Mutating a nanobody against OmpA

The target was outer membrane protein OmpA from Pseudomonadota: MNGAVLVLLAGIVAFLQHPAPDRVVLLPAPDGSVGKVIVSTAGGEKEIAQAYATAAVTPGGGVQSGSAAETEVATRYADVLQARPRRPASYLLYFQNDSDQLTDASQATLEALKQDVASRPVPEILVIGHTDLVGSSDYNDNLSLQRAQVIAGMLQQLGVQPKSLEVTGRGMREPLVPTANGVEEPRNRRVEVSVR

The starting nanobody, numbered sequentially rather than by an antibody scheme, was: QVQLVQSGGGLVQAGGSLRLSCAASVRIFSDNSMGWYRQAPGKQRELVADIQSDGKTTYADSGKGRFTISRDNAKNTVYLQMNRLKPEDTAVYYCHANPSRFDSEAAWGQGTQVTVSS

Modelled complex:
Amino acid sequence: MNGAVLVLLAGIVAFLQHPAPDRVVLLPAPDGSVGKVIVSTAGGEKEIAQAYATAAVTPGGGVQSGSAAETEVATRYADVLQARPRRPASYLLYFQNDSDQLTDASQATLEALKQDVASRPVPEILVIGHTDLVGSSDYNDNLSLQRAQVIAGMLQQLGVQPKSLEVTGRGMREPLVPTANGVEEPRNRRVEVSVR
Amino acid sequence: QVQLVQSGGGLVQAGGSLRLSCAASVRIFSDNSMGWYRQAPGKQRELVADIQSDGKTTYADSGKGRFTISRDNAKNTVYLQMNRLKPEDTAVYYCHANPSRFDSEAAWGQGTQVTVSS
């Protein structure tokens, strides 16, 4: 009897066949809510309505309820969990002064970003440059794009291979930290990398 | 290393003209947008005019039609010609070079006083 395991997120029902026998596992939504599932066979039926509750089809065709540890679910059903859409992530990168090198903190962020992209089956990347509010809007539109292009080049040199890579500059229009015009703010002089 | 050296400024009667100069190193002049901010007492600093290395200019409304920014490649110098000056133009004028993609801060000149008497 080849089993299928049902995995639910936010009320979504899925059967998992690998590596366990036939079983349904009810997963909580990200907000902690759970739905309910009725598993029916010719030999019986069971309702499960609690996070990580299980219902398994017995060799005799009946249904047996139980529970699974969260760690067991994460390891045992990794294939199904990895097939669901990943949440977008955003990374902020900063250059050292008068240098095309990233700060030490941004080097660590870049490594985390590279690992995140590698973990996604069909990664899409948007690289967004930003400036502070010093200088004209037109100049800052070009400057922000140039900074984004430098980061995009670094991603390519590191072997990051997304499905798509878009590069844009937002100039001074989206400050992270609000300031008056003409005020330098290092926290606004950044490149944002969005991974989805 | 950034070096911006301002000259010009001073006292002039309303309706008069002044020309401000800002000399830059070859790197700054070639790579950066340069321009002028001004700050009157008790006011926030404001952009006056900006000129990019390709010659594209931007002007604040307060000086549009009266002020002209220009560049002289032979002298690595940017000029601000201010005509029909008004008492409201009285301020300290600062030359600046905008940050390049690799610089994290703008470069600023020392400042020069412009005073317009009525």

Every structure and binding outcome here came from computation, and none from experiment.

Round 1 changed aspartate 103 and serine 104, both in the nanobody's CDR3 loop, to glycine. Predicted affinity improved. Asp103 had sat near the like-charged target Asp98, whereas Gly103 made backbone hydrogen bonds with target Asp98 and Ser99. Gly104 gave up serine's bonds to target Asn97 and Arg189. Less repulsion and a more pliable backbone may have outweighed that loss. This design became the reference for comparison.

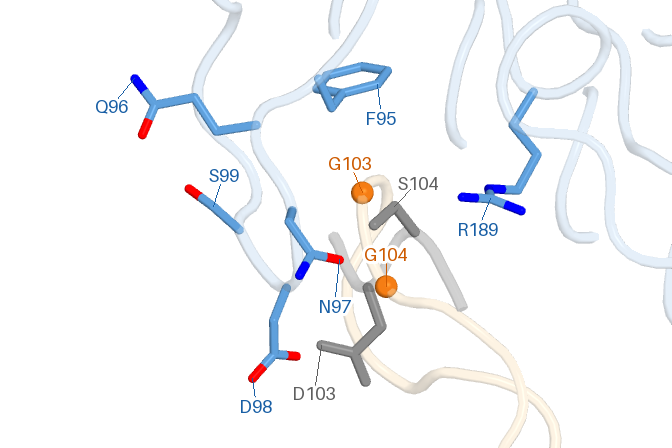
Aspartate 103 and serine 104 to glycine near target Asn97, Asp98, Ser99 and Arg189, with old side chains gray, new ones orange and target residues blue. Throughout, dashed lines are the polar contacts of just the one model drawn; only those that persist from model to model count as bonds in the text.

Round 2 took arginine 101 to leucine and alanine 106 to valine in CDR3. The predicted consequence for complex formation was a loss. Arg101 had formed a salt bridge with target Asp100, which leucine cannot make, while Ala106 had bonded through its backbone to target Glu184. The variant could not be placed reliably, so its contacts were unknown.

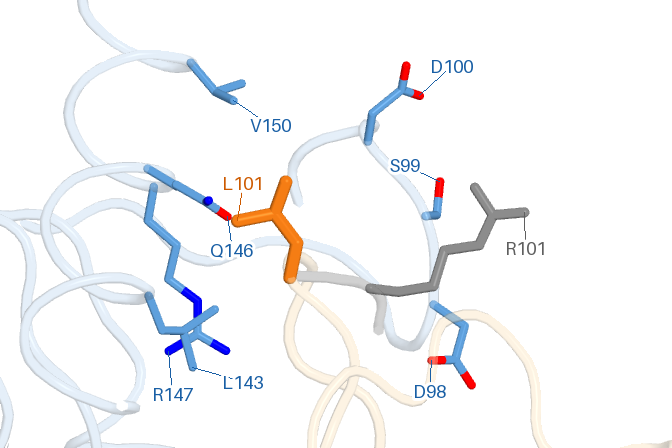
Arginine 101 to leucine near target Asp98, Ser99 and Asp100.

In round 3, swapping glycine 104 to isoleucine and glutamate 105 to glutamine left a much weaker predicted binder, with no dependable pose. Glu105, in CDR3, had paired with target Arg189 despite lying near target Glu184. Glutamine removed the charge needed for that salt bridge, and branched isoleucine may have constrained the loop.

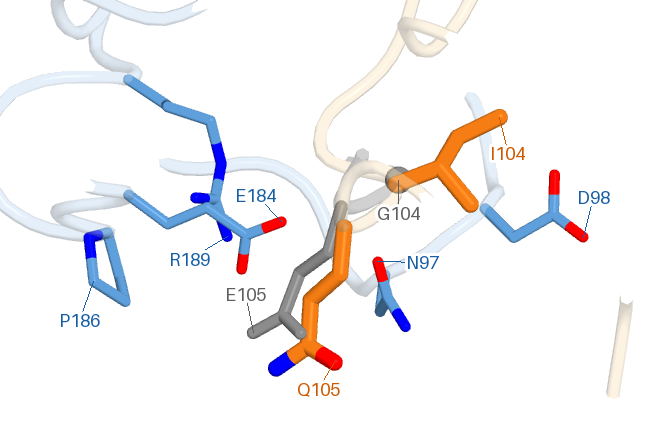
Glycine 104 to isoleucine and glutamate 105 to glutamine near target Asn97, Glu184 and Arg189.

Round 4 combined asparagine 98 to aspartate with glycine 104 to isoleucine, and modeling suggested a large loss of affinity. The nanobody's Asn98, in CDR3, had rested against target Tyr139, where a charge might be costly to bury. The pose was uncertain, however, and Ile104 was again a suspect.

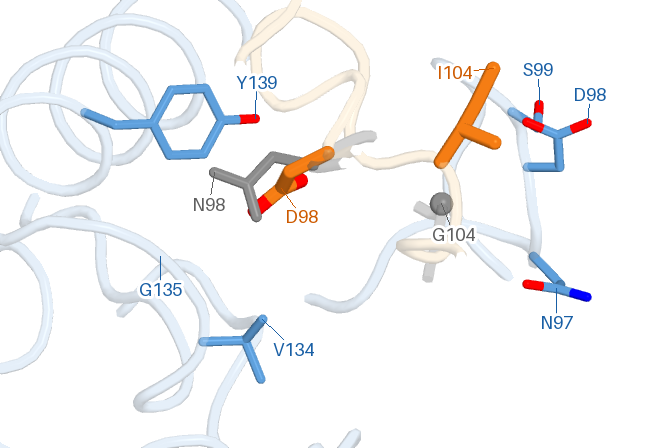
Asparagine 98 to aspartate and glycine 104 to isoleucine, overlaid on the reference pose near target Asn97 and Tyr139.

In round 5, proline 99 to methionine with glycine 104 to proline was predicted to impair binding. The backbone of the nanobody's Pro99 had hydrogen-bonded to target Tyr139. Moving the rigid residue along CDR3 may have reshaped the loop, though no trustworthy pose emerged to show it.

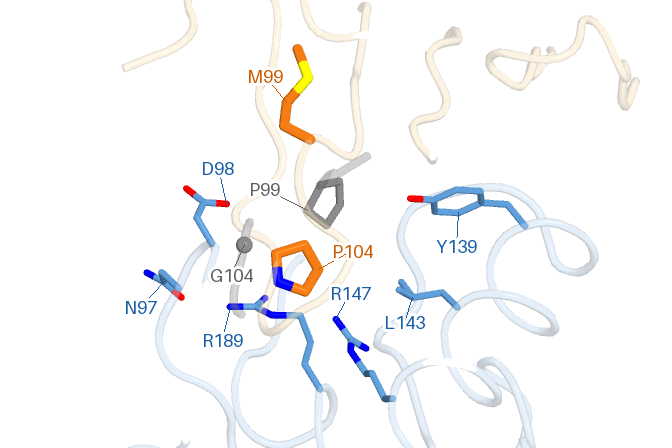
Proline 99 to methionine and glycine 104 to proline near target Asn97, Tyr139 and Arg189.

Round 6 introduced glutamine 52 to phenylalanine and glycine 103 to serine. Predicted affinity worsened sharply, and the placement was unreliable. Gln52, in CDR2, had lain against target Tyr139. A bulky ring might not have fitted there, or serine might have disturbed the backbone pairing at nanobody position 103.

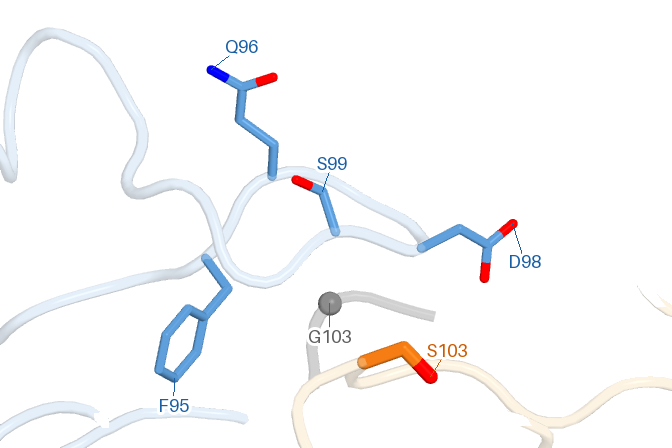
Glycine 103 to serine near target Asp98 and Ser99.

For round 7, aspartate 50 to leucine and glutamate 105 to alanine, the computed result was a large loss without a credible pose. Asp50, in CDR2, had hydrogen-bonded to target Ser136. Neither new side chain could supply the polar contact it replaced, whether that bond or the salt bridge to target Arg189.

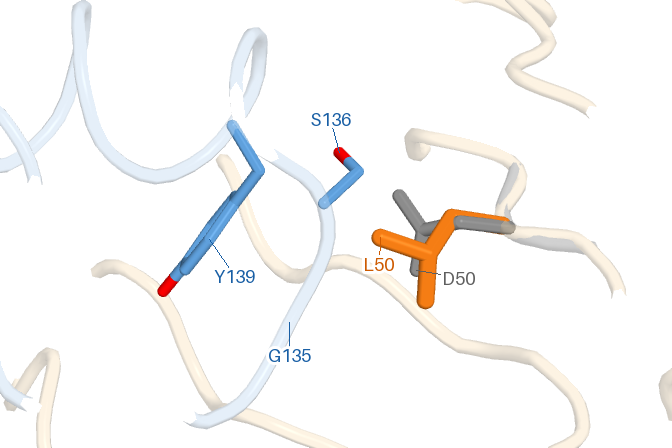
Aspartate 50 to leucine, overlaid on the reference pose near target Gly135, Ser136 and Tyr139.

In round 8, swapping histidine 96 to aspartate and asparagine 98 to leucine made the nanobody a far weaker predicted binder. His96, in CDR3, had only grazed target Val134 and Gly135, and Asn98 had touched target Tyr139. With the variant's pose unresolved, these modest contacts did not explain so large a drop.

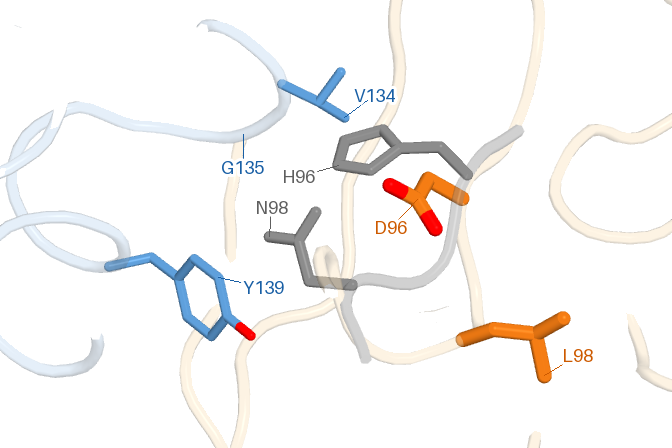
Histidine 96 to aspartate and asparagine 98 to leucine, overlaid on the reference pose near target Val134, Gly135 and Tyr139.

Round 9 tried glycine 103 to lysine and glutamate 105 to tyrosine. Modeling indicated much lower affinity and gave no reliable pose. Lysine might seem suited to target Asp98, but Gly103 had engaged that residue through its backbone, perhaps in a shape that favored glycine. Tyrosine also lacked the charge to pair with target Arg189.

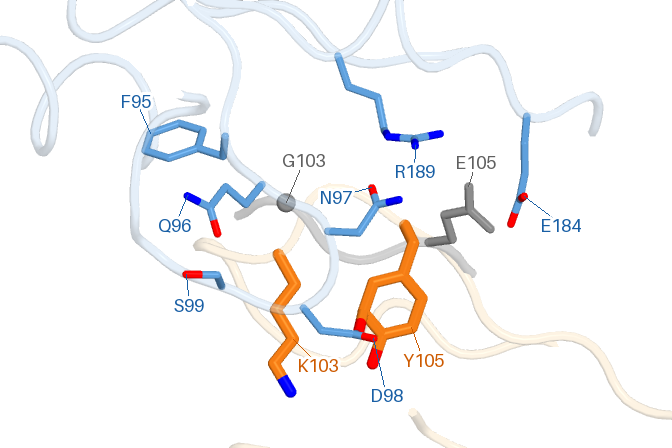
Glycine 103 to lysine and glutamate 105 to tyrosine near target Asp98, Ser99, Glu184 and Arg189.

In round 10, serine 33 to asparagine with phenylalanine 102 to leucine was predicted to improve binding greatly. Asn33, in CDR1, touched target Tyr139 as serine had. Leu102, in CDR3, kept phenylalanine's packing against target Phe95, Asp100, Gln146, Arg147 and Val150, lost contact with target Leu143, and added a backbone bond to target Ser99.

Elsewhere, the nanobody's Asp50, Asn98 and Gly104 gained hydrogen bonds to target Ser136, Val134 and Arg189 respectively, while its Lys56 lost a salt bridge to target Asp138. The smaller leucine may have let the loop settle better, but neither mutation was tested alone. This design became the reference.

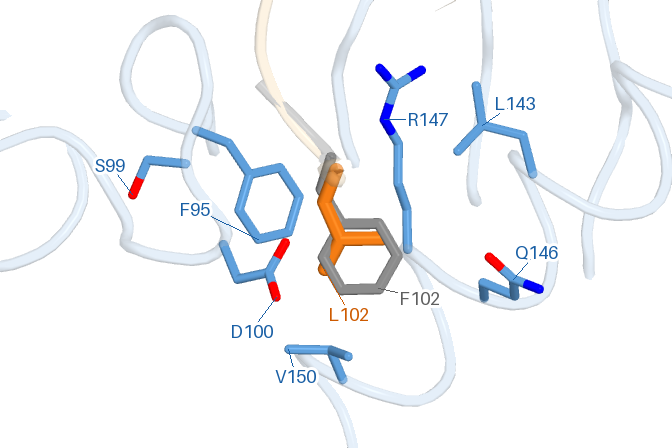
Phenylalanine 102 to leucine among target Phe95, Ser99, Asp100, Leu143, Gln146, Arg147 and Val150.

Round 11 changed asparagine 33 to alanine and asparagine 98 to histidine. Predicted affinity fell steeply. Both new residues still touched target Tyr139, and His98 kept the bond to the backbone of target Val134 while adding packing there and on target Gly135. The contacts offered no clear reason for the decline.

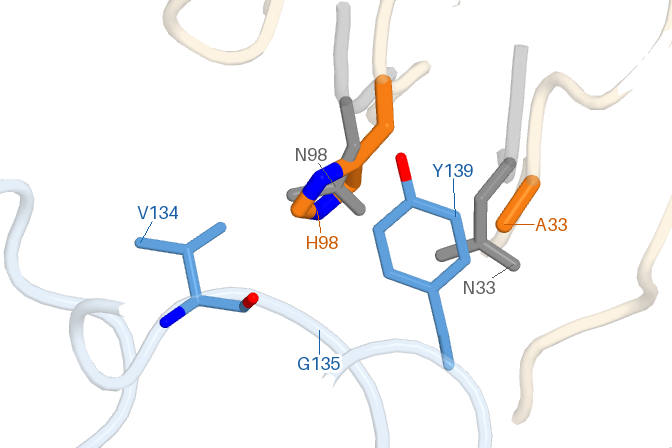
Asparagine 33 to alanine and asparagine 98 to histidine near target Val134, Gly135 and Tyr139.

Round 12 took threonine 58 and glycine 104 to serine, and the expected effect on complex formation was a loss. Lacking threonine's methyl group, Ser58 in CDR2 only brushed target Ser136. Ser104 bonded to target Asp98 instead of Arg189, and the nanobody's Gly103 lost its backbone bond to that aspartate. The new bonds apparently did not repay those losses.

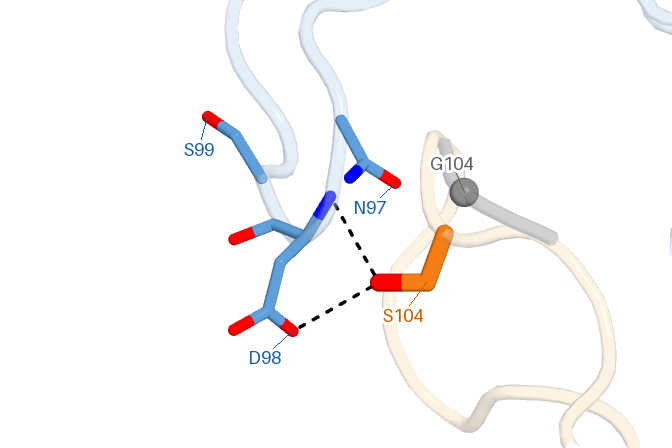
Glycine 104 to serine near target Asn97, Asp98 and Ser99.

In round 13, swapping arginine 101 and glycine 104 to serine left a weaker predicted binder. Ser101 gained a bond to the backbone of target Ser99 but gave up the salt bridge to target Asp100. Ser104 kept the backbone bond to target Arg189. The missing positive charge was a plausible cause, although it was not isolated.

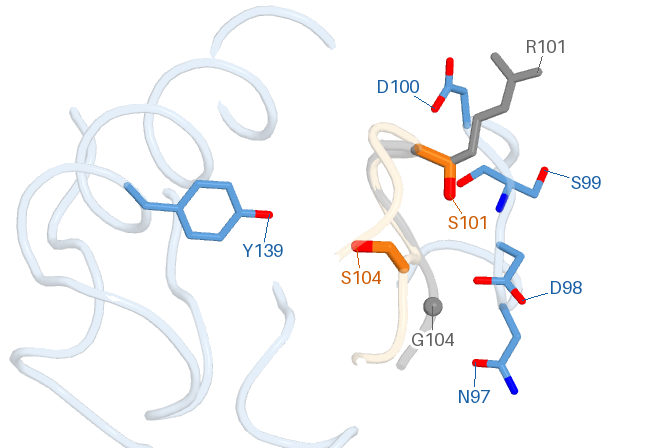
Arginine 101 and glycine 104 to serine near target Asp98, Ser99 and Asp100.

Round 14 paired asparagine 98 to tyrosine with leucine 102 to phenylalanine, and modeling suggested that much affinity was lost. Tyr98 dropped the bond to target Val134, and Phe102 lost packing on target Phe95 and Gln146 along with backbone bonds to target Ser99 and Asp100. The nanobody's Asp50 also stopped bonding to target Ser136. Together, the larger rings may have shifted the interface.

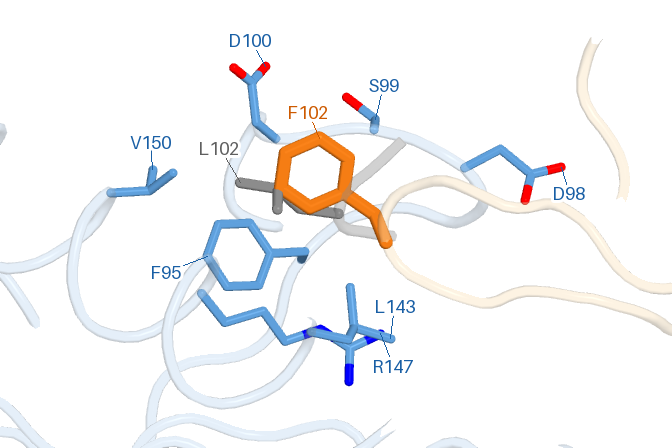
Leucine 102 to phenylalanine near target Phe95, Ser99, Asp100, Arg147 and Val150.

In round 15, aspartate 50 to tyrosine with threonine 58 to isoleucine was expected to weaken binding. Both CDR2 positions had contacted target Ser136, but the nanobody now adopted a different pose, with Tyr50 against target Ala112 and Ile58 against target Gln115 and Asp116. Larger, less polar side chains seemed poorly suited to the original site.

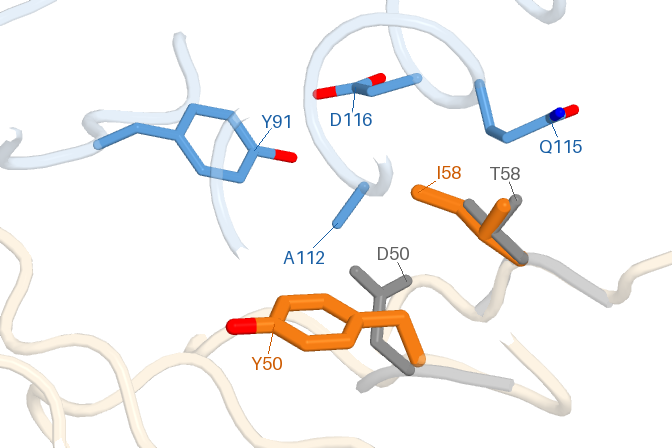
Aspartate 50 to tyrosine and threonine 58 to isoleucine near target Ala112, Gln115 and Asp116, with the old nanobody overlaid on the new pose.

Round 16 introduced asparagine 33 to tryptophan and glutamate 105 to tyrosine. Predicted affinity worsened greatly, and no convincing pose was found. Asn33 had packed against target Tyr139, and Glu105 against target Glu184. Removing the like-charge pairing brought no rescue, perhaps because one or both rings were too bulky.

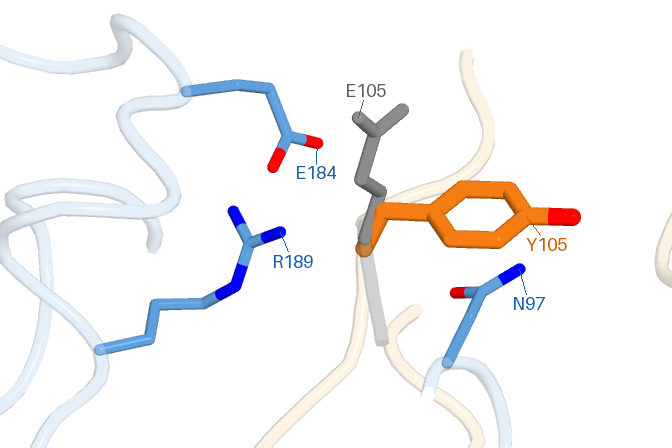
Glutamate 105 to tyrosine, overlaid on the reference pose near target Asn97, Glu184 and Arg189.

The best design came from round 10 and carried Asn33, Leu102, Gly103 and Gly104. It was predicted to bind far better than the starting nanobody, with moderate confidence in its interface.

Its sequence was: QVQLVQSGGGLVQAGGSLRLSCAASVRIFSDNNMGWYRQAPGKQRELVADIQSDGKTTYADSGKGRFTISRDNAKNTVYLQMNRLKPEDTAVYYCHANPSRLGGEAAWGQGTQVTVSS

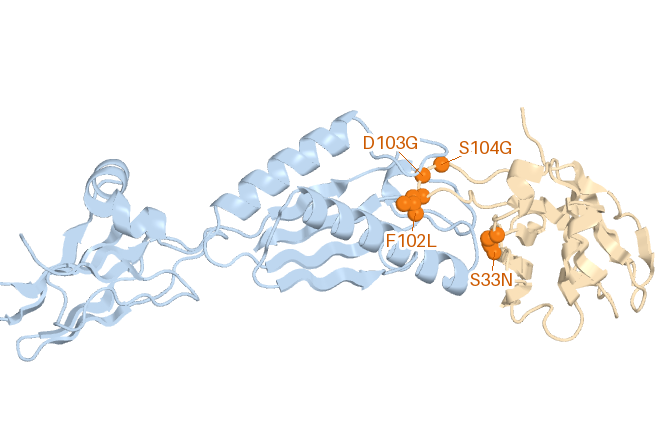
The final complex, with the target pale blue, the nanobody pale orange and side chains that differ from the start shown as orange spheres.

Mutations always came in pairs, so preferences at single positions remained inferences. In CDR3, the predictions favored a positive residue at 101 facing target Asp100, a medium-sized hydrophobic one at 102 against target Phe95 and Val150, and glycines at 103 and 104, whose backbones bonded to target Asp98, Ser99 and Arg189. Around target Val134 to Tyr139, they favored compact polar side chains on the nanobody: Asn33, Asp50, Gln52, Thr58 and Asn98. Its framework residues Tyr37 and Trp108 added hydrogen bonds to target Gly135 and Glu184 but were never varied.

The predictions disfavored acid at nanobody position 103, any replacement tried for the two glycines, Arg101, Glu105 or Asn98, and new aromatic bulk near target Ser136 and Tyr139.